# Tuning a minibinder against pantetheine-phosphate adenylyltransferase

The target, pantetheine-phosphate adenylyltransferase from Pumilibacter: MTDIGLLAGSFDPFTLGHYDIAVRAAKLFTHLYIGVAADTGNKRCVATLQERTEIVKKSVADISNVCVYTFDGFLTDFAKEIGASTVVRGLRTFKDFEYEKSLSQVYKSQWKDIETVFLISLPEFSHISGTIVRDLALSGGSLTGYVCESARKSVEKVYGRRG

The starting design, an 85-residue helical minibinder: MSRKELYRQILENVIEAIPPESKEEEEKLKELKEKLEEAIEKGMSAKEMLEALEKIQEKYGGRSEKASGLLEMTIKIVKKELKKE

Modelled complex:
């Protein structure tokens, strides 16, 4: 079993698709870190870093070998700092693969020992994205089946309509 | 990420994973967190952080599976930092 894996993303918000990947990744590593990326100058999440992180923590609270961190800057610098030489990414579509392949090459260019492992999304989660969850929450649609029940009310509060 | 920010997040995660057994213990954990946060801000060394985590592990490490696992993980992180010193 590989020692440390890193599943990183903006998680705006963390979805049931992300949870599926986290559970499966946690079985492959002694420890799984989930890194919530701070906004960069050119990328703005709808929710604050604190809000996104709380949703992740609530979502994965039942997984004993998972720990949640926030980071800013390049993922590879964070990965080095925490000793995670294996990055885990989920793949939903063919377009995801081309993007993720390019990203893994960038990581490798910054740290030669880093490896990227891909987990293919299960069919029942392949339709779930942060954009769809945000759109559902904003329009008052049901989030059941899109986010973890442990975090559903938090996602509704953060992304829902405010009257 | 700076050493201070890493240690702050380690402390936050570790304390959150410890279920207090009483209101008095909850207050003691809050006081411990505040004290260590201050020490981290002043420039806590890897050795000092490791000693703090090992003390927490000894007293609270068996309180839950999550607390036990997080302490093992975070002690390993800090030991790697200590080797660089």
């Amino acid at each position: 079993m590989t020692d440390i894996g890193l599943l990183a993303g903006s998680f705006d918000p963390f979805t049931l698709g992300h949870y599926d990947i986290a559970v499966r990744a946690a079985k492959l590593f002694t420890h799984l870190y989930i890194g919530v990326a701070a906004d960069t100058g050119n990328k703005r999440c709808v929710a604050t870093l604190q809000e996104r992180t709380e949703i992740v923590k609530k979502s994965v609270a039942d997984i004993s070998n998972v720990c949640v961190y926030t980071f800013d800057g390049f993922l590879t610098d964070f990965a080095k700092e925490i000793g995670a030489s294996t990055v885990v990414r989920g793949l939903r579509t063919f377009k995801d693969f081309e993007y993720e392949k390019s990203l893994s090459q960038v990581y490798k260019s910054q740290w030669k020992d880093i490896e990227t492992v891909f987990l293919i999304s299960l069919p029942e989660f392949s339709h779930i994205s942060g954009t769809i969850v945000r759109d559902l929450a904003l329009s008052g649609g049901s989030l059941t089946g899109y986010v973890c029940e442990s975090a559903r009310k938090s996602v509704e509060k953060v992304y829902g309509r405010r009257g | 990420m700076s050493r201070k920010e890493l240690y702050r997040q380690i402390l936050e995660n570790v304390i959150e994973a410890i279920p207090p057994e009483s209101k008095e213990e909850e207050e003691k954990l809050k006081e411990l967190k505040e004290k260590l946060e201050e020490a981290i801000e002043k420039g806590m060394s890897a050795k000092e952080m490791l000693e703090a985590l090992e003390k927490i592990q000894e007293k609270y490490g068996g309180r839950s599976e999550k607390a036990s696992g997080l302490l093992e993980m975070t002690i390993k992180i800090v030991k790697k930092e200590l080797k660089k010193e």

The site covers two target strands, H31 to Y33 and V66 to F71, along with nearby loops and the helices carrying K57 and E81. Nothing here was measured: all structures and effects on binding come from a predictive model.

Each mutant is built on the best design so far, called the reference, and compared with it. The first reference is the starting design, which the model cannot place reliably on the target.

## K66Q

Binder K66, in helix 4, has no defined contacts at this stage, and glutamine removes its charge. The K66Q mutant is predicted to be a weaker binder than the reference. Its placement is also uncertain, so no contact explains the drop.

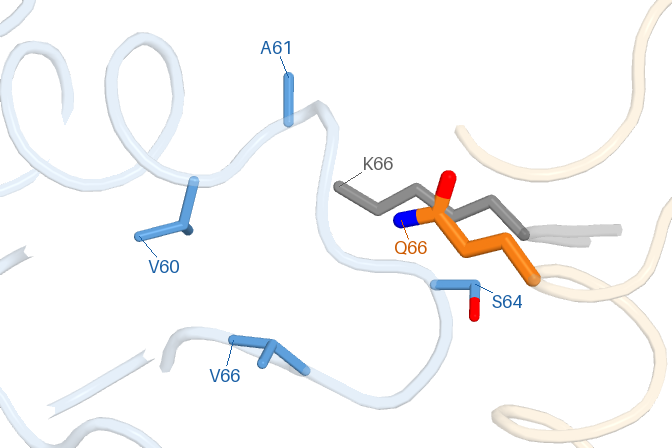
K66Q near target V60, A61, S64 and V66, with the old side chain in gray, the new one in orange and target residues in blue. The close-ups each come from a single predicted structure, whose polar contacts are dashed; the discussion ignores those that don't recur across predictions.

## E16Y

Binder E16, in helix 1, likewise has no known partner. Exchanging this acid for an aromatic ring gives a worse binder in the prediction. The complex remains ill-defined, leaving the cause open.

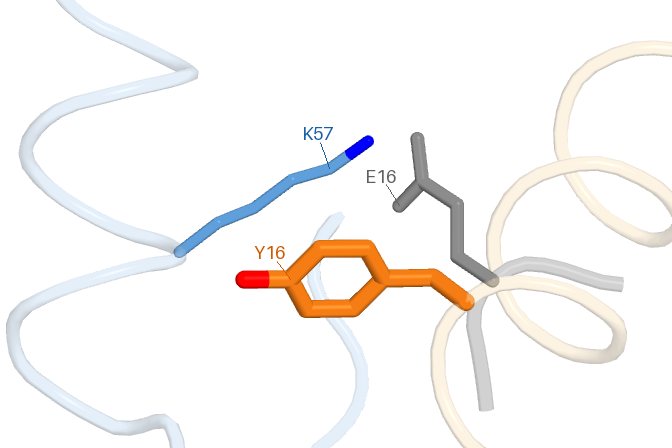
E16Y near target K57.

## L6F

Binder L6, another helix 1 residue without assignable contacts, becomes a bulkier phenylalanine. The L6F mutant looks like a worse binder than the reference in the model. Again there is no trustworthy structure to interpret.

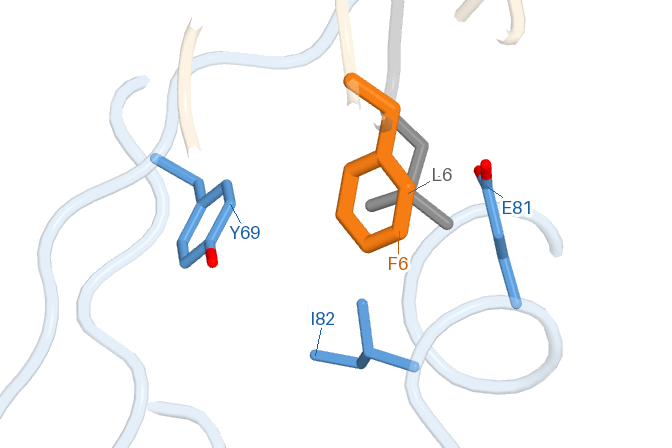
L6F near target Y69, E81 and I82.

## L70T

Binder L70, in helix 4 and still without a known partner, becomes a smaller, more polar threonine. L70T is expected to raise affinity for the target. The binder now adopts a definite position, with its T70 against target C67. A short side chain may let the helix settle closer to that strand. L70T joins the reference.

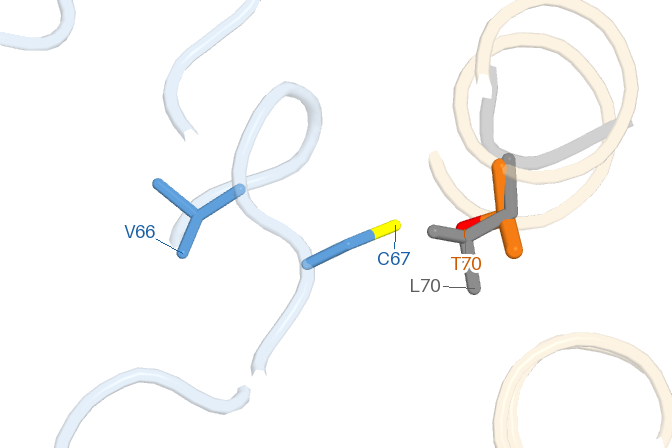
L70T near target V66 and C67.

## E65F

Binder E65, in helix 4, only grazes target S64. With E65F in place, the binder is predicted to underperform the reference. The model is once more unsure where it sits. A large hydrophobic ring may be a poor match for this polar loop.

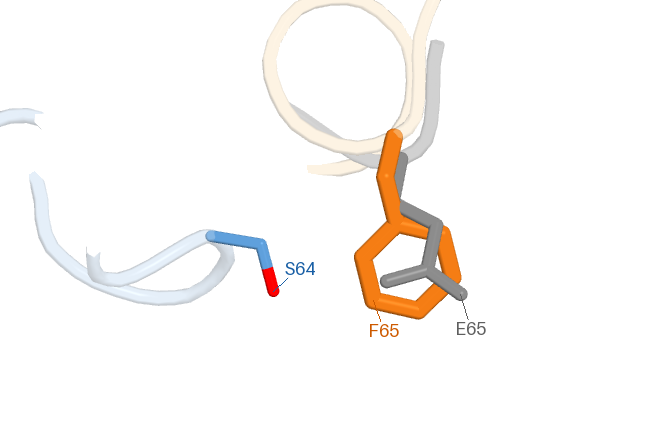
E65F near target S64.

## Q9K

Binder Q9, in helix 1, rests against target Y69 and T70 and hydrogen bonds to both the backbone and side chain of that threonine. With Q9K, predicted binding falls sharply, and the defined binding position is lost. Glutamine's amide can both donate and accept hydrogen bonds while lysine's amine only donates, which probably spoils the pairing with the strand.

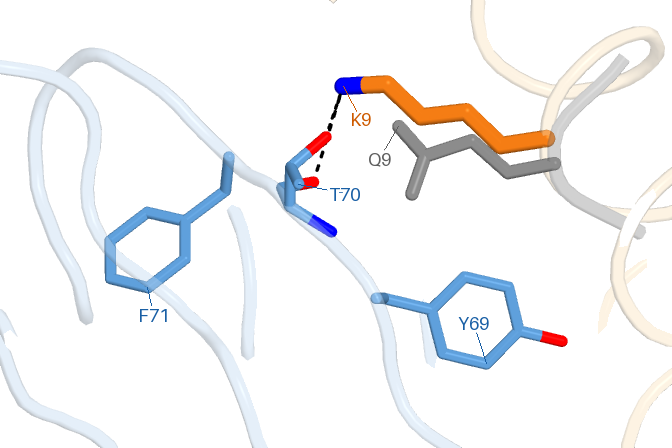
Q9K near target Y69, T70 and F71.

## I77L

Binder I77, in helix 4, lies against target Y33, Y69 and I82. The I77L mutant is predicted to be a much stronger binder than the reference.

Of those partners, leucine keeps only I82. Binder L6 also loses contact with target E81, and the backbone of binder M73 loses a hydrogen bond to target Y33. These losses do not explain the gain, though leucine's greater preference for helices may contribute. I77L is carried forward.

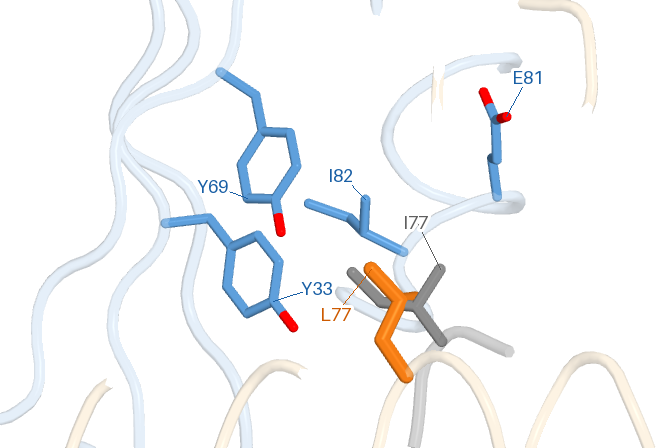
I77L near target Y33, Y69, E81 and I82.

## E12R/E72K

Binder E12, in helix 1, brushes target K57, while binder E72, in helix 4, leans on target H31. Reversing both charges yields a worse predicted binder.

R12 puts a positive charge near target K57, and K72 finds no lasting partner. Repulsion or the lost H31 contact could each be responsible, and a new hydrogen bond from binder N13 to target K57 does not compensate.

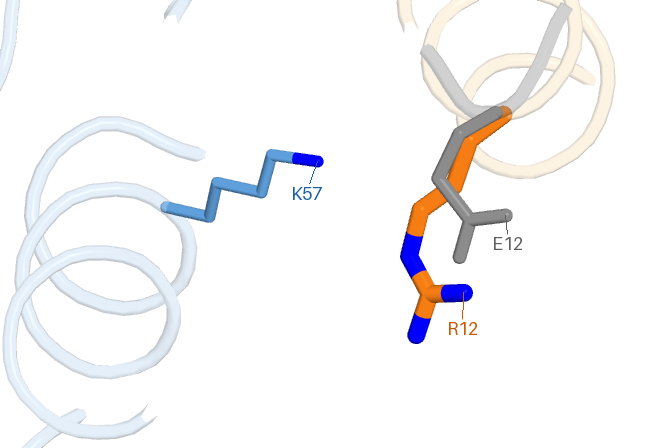
E12R near target K57.

## E12K/E72Y

The same binder glutamates, beside target K57 and H31, now become lysine and tyrosine. This mutant looks like a far worse binder than the reference in the model, which can no longer place it reliably. Both double mutants put a positive residue at position 12 and remove E72, so neither change can be singled out.

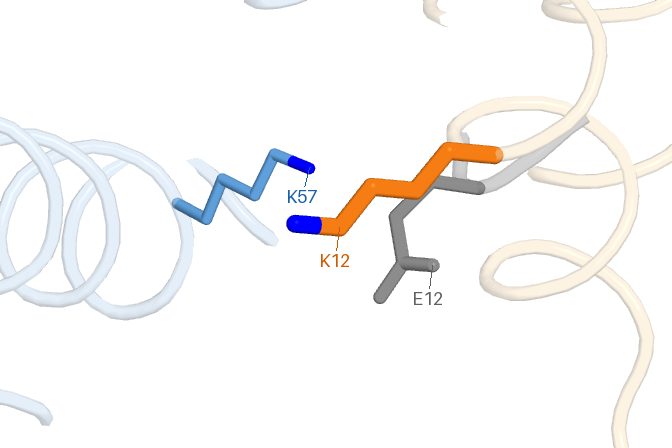
E12K near target K57.

## K66T

In the current reference, binder K66 contacts target A61 and hydrogen bonds to the backbone of target I63 and V66. K66T is expected to lower affinity greatly.

Threonine only skims target A61 and S64, and is probably too short to reach the backbone carbonyls that suit lysine's amine. Binder N13 again gains its bond to target K57, without rescuing the mutant.

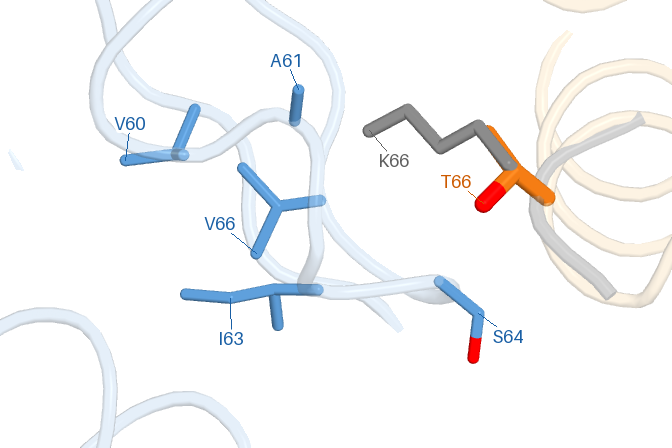
K66T near target V60, A61, I63, S64 and V66.

## L6N

Binder L6 now sits against the ring of target Y69. With L6N in place, the binder is predicted to underperform the reference by a wide margin.

Asparagine hardly reaches Y69, and binder M1 loses its contact with target F78 and its backbone hydrogen bond to target E81. Binder K66 and L77 pick up target S64 and Y69, respectively, but a small polar residue seems unable to support the hydrophobic packing at the start of helix 1.

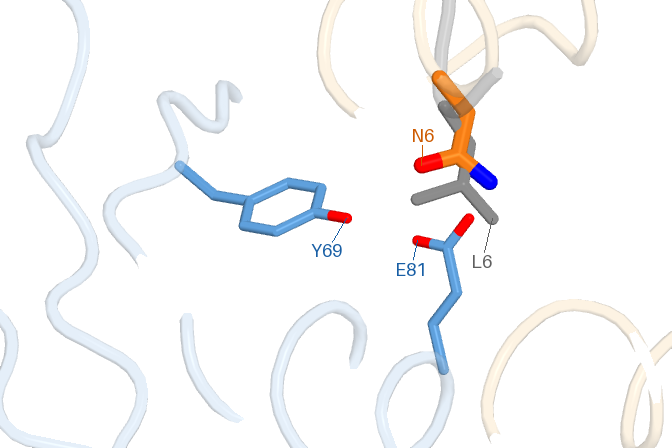
L6N near target Y69 and E81.

## L6Y/E16S

Binder L6 contacts target Y69, and binder E16 forms a salt bridge with target K57 while lying near the like-charged target E54. For L6Y/E16S, computed binding is far below the reference.

Y6 leaves target Y69 and only grazes target F78 and E81, S16 has no stable partner, and binder M1 loses its hydrogen bond to target E81. Either substitution could be at fault. Still, phenylalanine, asparagine and tyrosine have all appeared in losing mutants, suggesting that position 6 needs leucine's shape as well as its hydrophobicity.

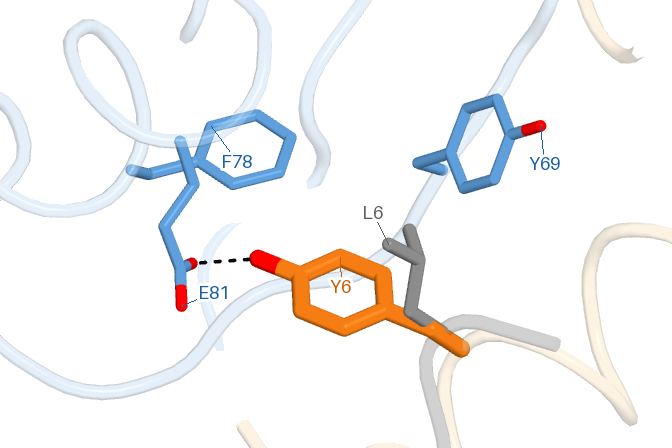
L6Y near target Y69, F78 and E81.

## K66F/K80N

Binder K66 bonds to the backbone of target I63 and V66. Binder K80, late in helix 4, bonds to the backbone of target K80 and touches target G83. The K66F/K80N mutant is predicted to be a much weaker binder than the reference.

F66 rests on target S64 but cannot donate a side-chain hydrogen bond, and N80 makes no persistent contact. Binder N13 gains target K57 and binder L77 gains target Y33, yet losing the backbone bonds at both positions probably matters more.

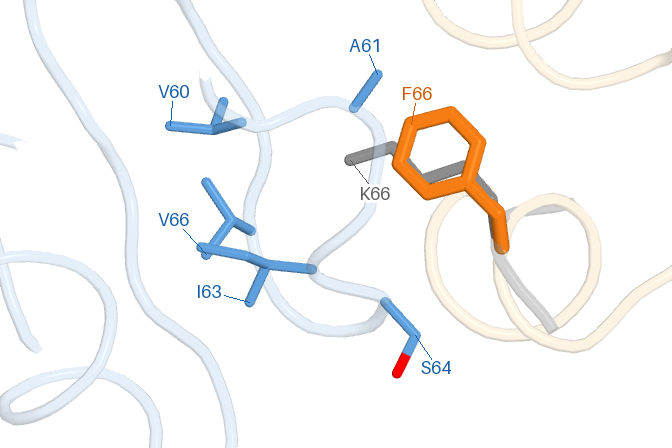
K66F near target V60, A61, I63, S64 and V66.

## G69Q/K80R

Binder G69, in helix 4, makes only glancing contact with target S64, while binder K80 engages target G83 and the backbone of target K80. G69Q/K80R gives a better binder in the prediction.

Q69 hydrogen bonds to target H31 and lies against target S64 and N65. R80 keeps lysine's contacts and adds target I82, and binder E65 and K66 both close in on target S64. Glutamine plausibly fills a gap left by glycine and steadies the helix, but the credit cannot be divided. Both substitutions enter the reference.

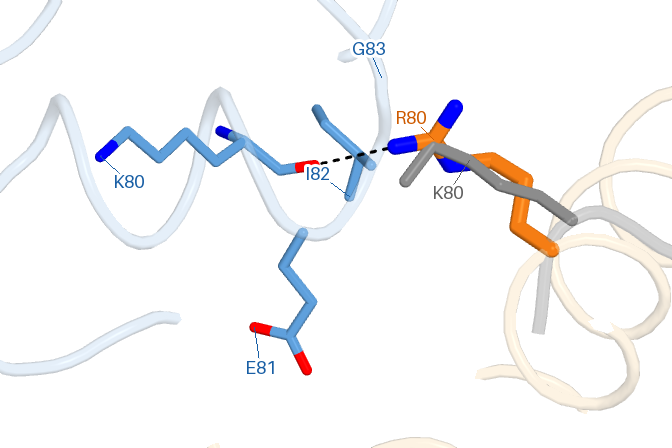
K80R near target K80, E81, I82 and G83.

## E5K/L11V

In helix 1, binder E5 just reaches target T70, and binder L11 has no regular contact with the target. The E5K/L11V mutant looks like a better binder than the reference in the model.

K5 forms a salt bridge with target D72, while V11 stays off the interface. Binder M1 gains target F71, and binder N13 bonds to target K57. The new charge pair is the likeliest explanation, although an indirect effect of valine cannot be excluded. Both substitutions are kept.

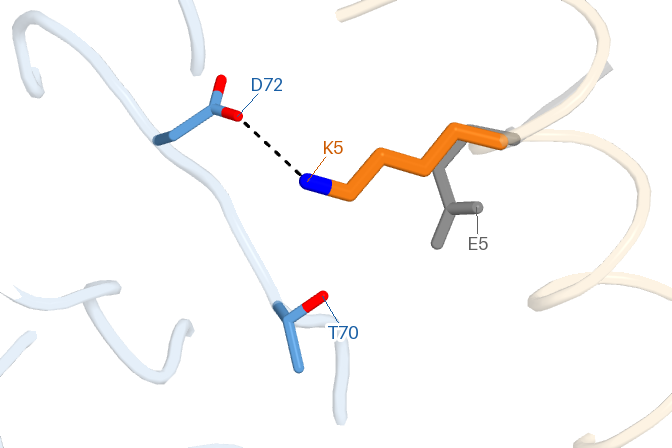
E5K near target T70 and D72.

## The resulting design

The best design overall carries E5K/L11V/G69Q/L70T/I77L/K80R. It is predicted to bind far better than the starting design, with a confidently modelled interface.

Its sequence: MSRKKLYRQIVENVIEAIPPESKEEEEKLKELKEKLEEAIEKGMSAKEMLEALEKIQEKYGGRSEKASQTLEMTIKLVKRELKKE

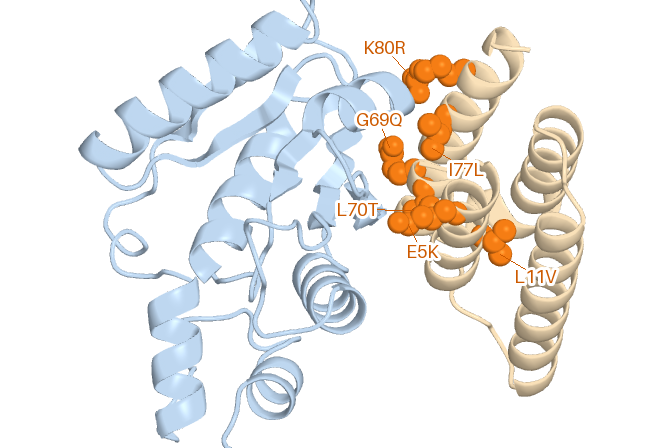
The whole final complex, with the target in pale blue, the binder in pale orange and side chains that differ from the start as orange spheres.

## What this target wants

The predictions favor a binder that covers the target's V66 to F71 strand using helices 1 and 4. On helix 1, they favor leucine at position 6 against target Y69 and glutamine at 9 to pair with target T70. Charges that complement the target also feature in the best design: lysine at 5 for target D72 and glutamate at 16 for target K57.

On helix 4, they favor lysine at 66 to reach the target backbone, a small threonine at 70 against target C67, and leucine at 77 beside target I82. Glutamine at 69 and arginine at 80 are favored as a pair. Binder I10 on target Y69, M73 across both strands and K76 paired with target D3 also carry the modelled interface, though none was varied.

The predictions argue against aromatic residues at binder positions 6, 16 and 65, asparagine at 6, and replacing Q9 or K66. They also disfavor a positive charge at 12 combined with the loss of E72. Extra contacts are an unreliable guide by themselves: the bond from binder N13 to target K57 appears in both winning and losing mutants, and I77L improves predicted binding while shedding contacts.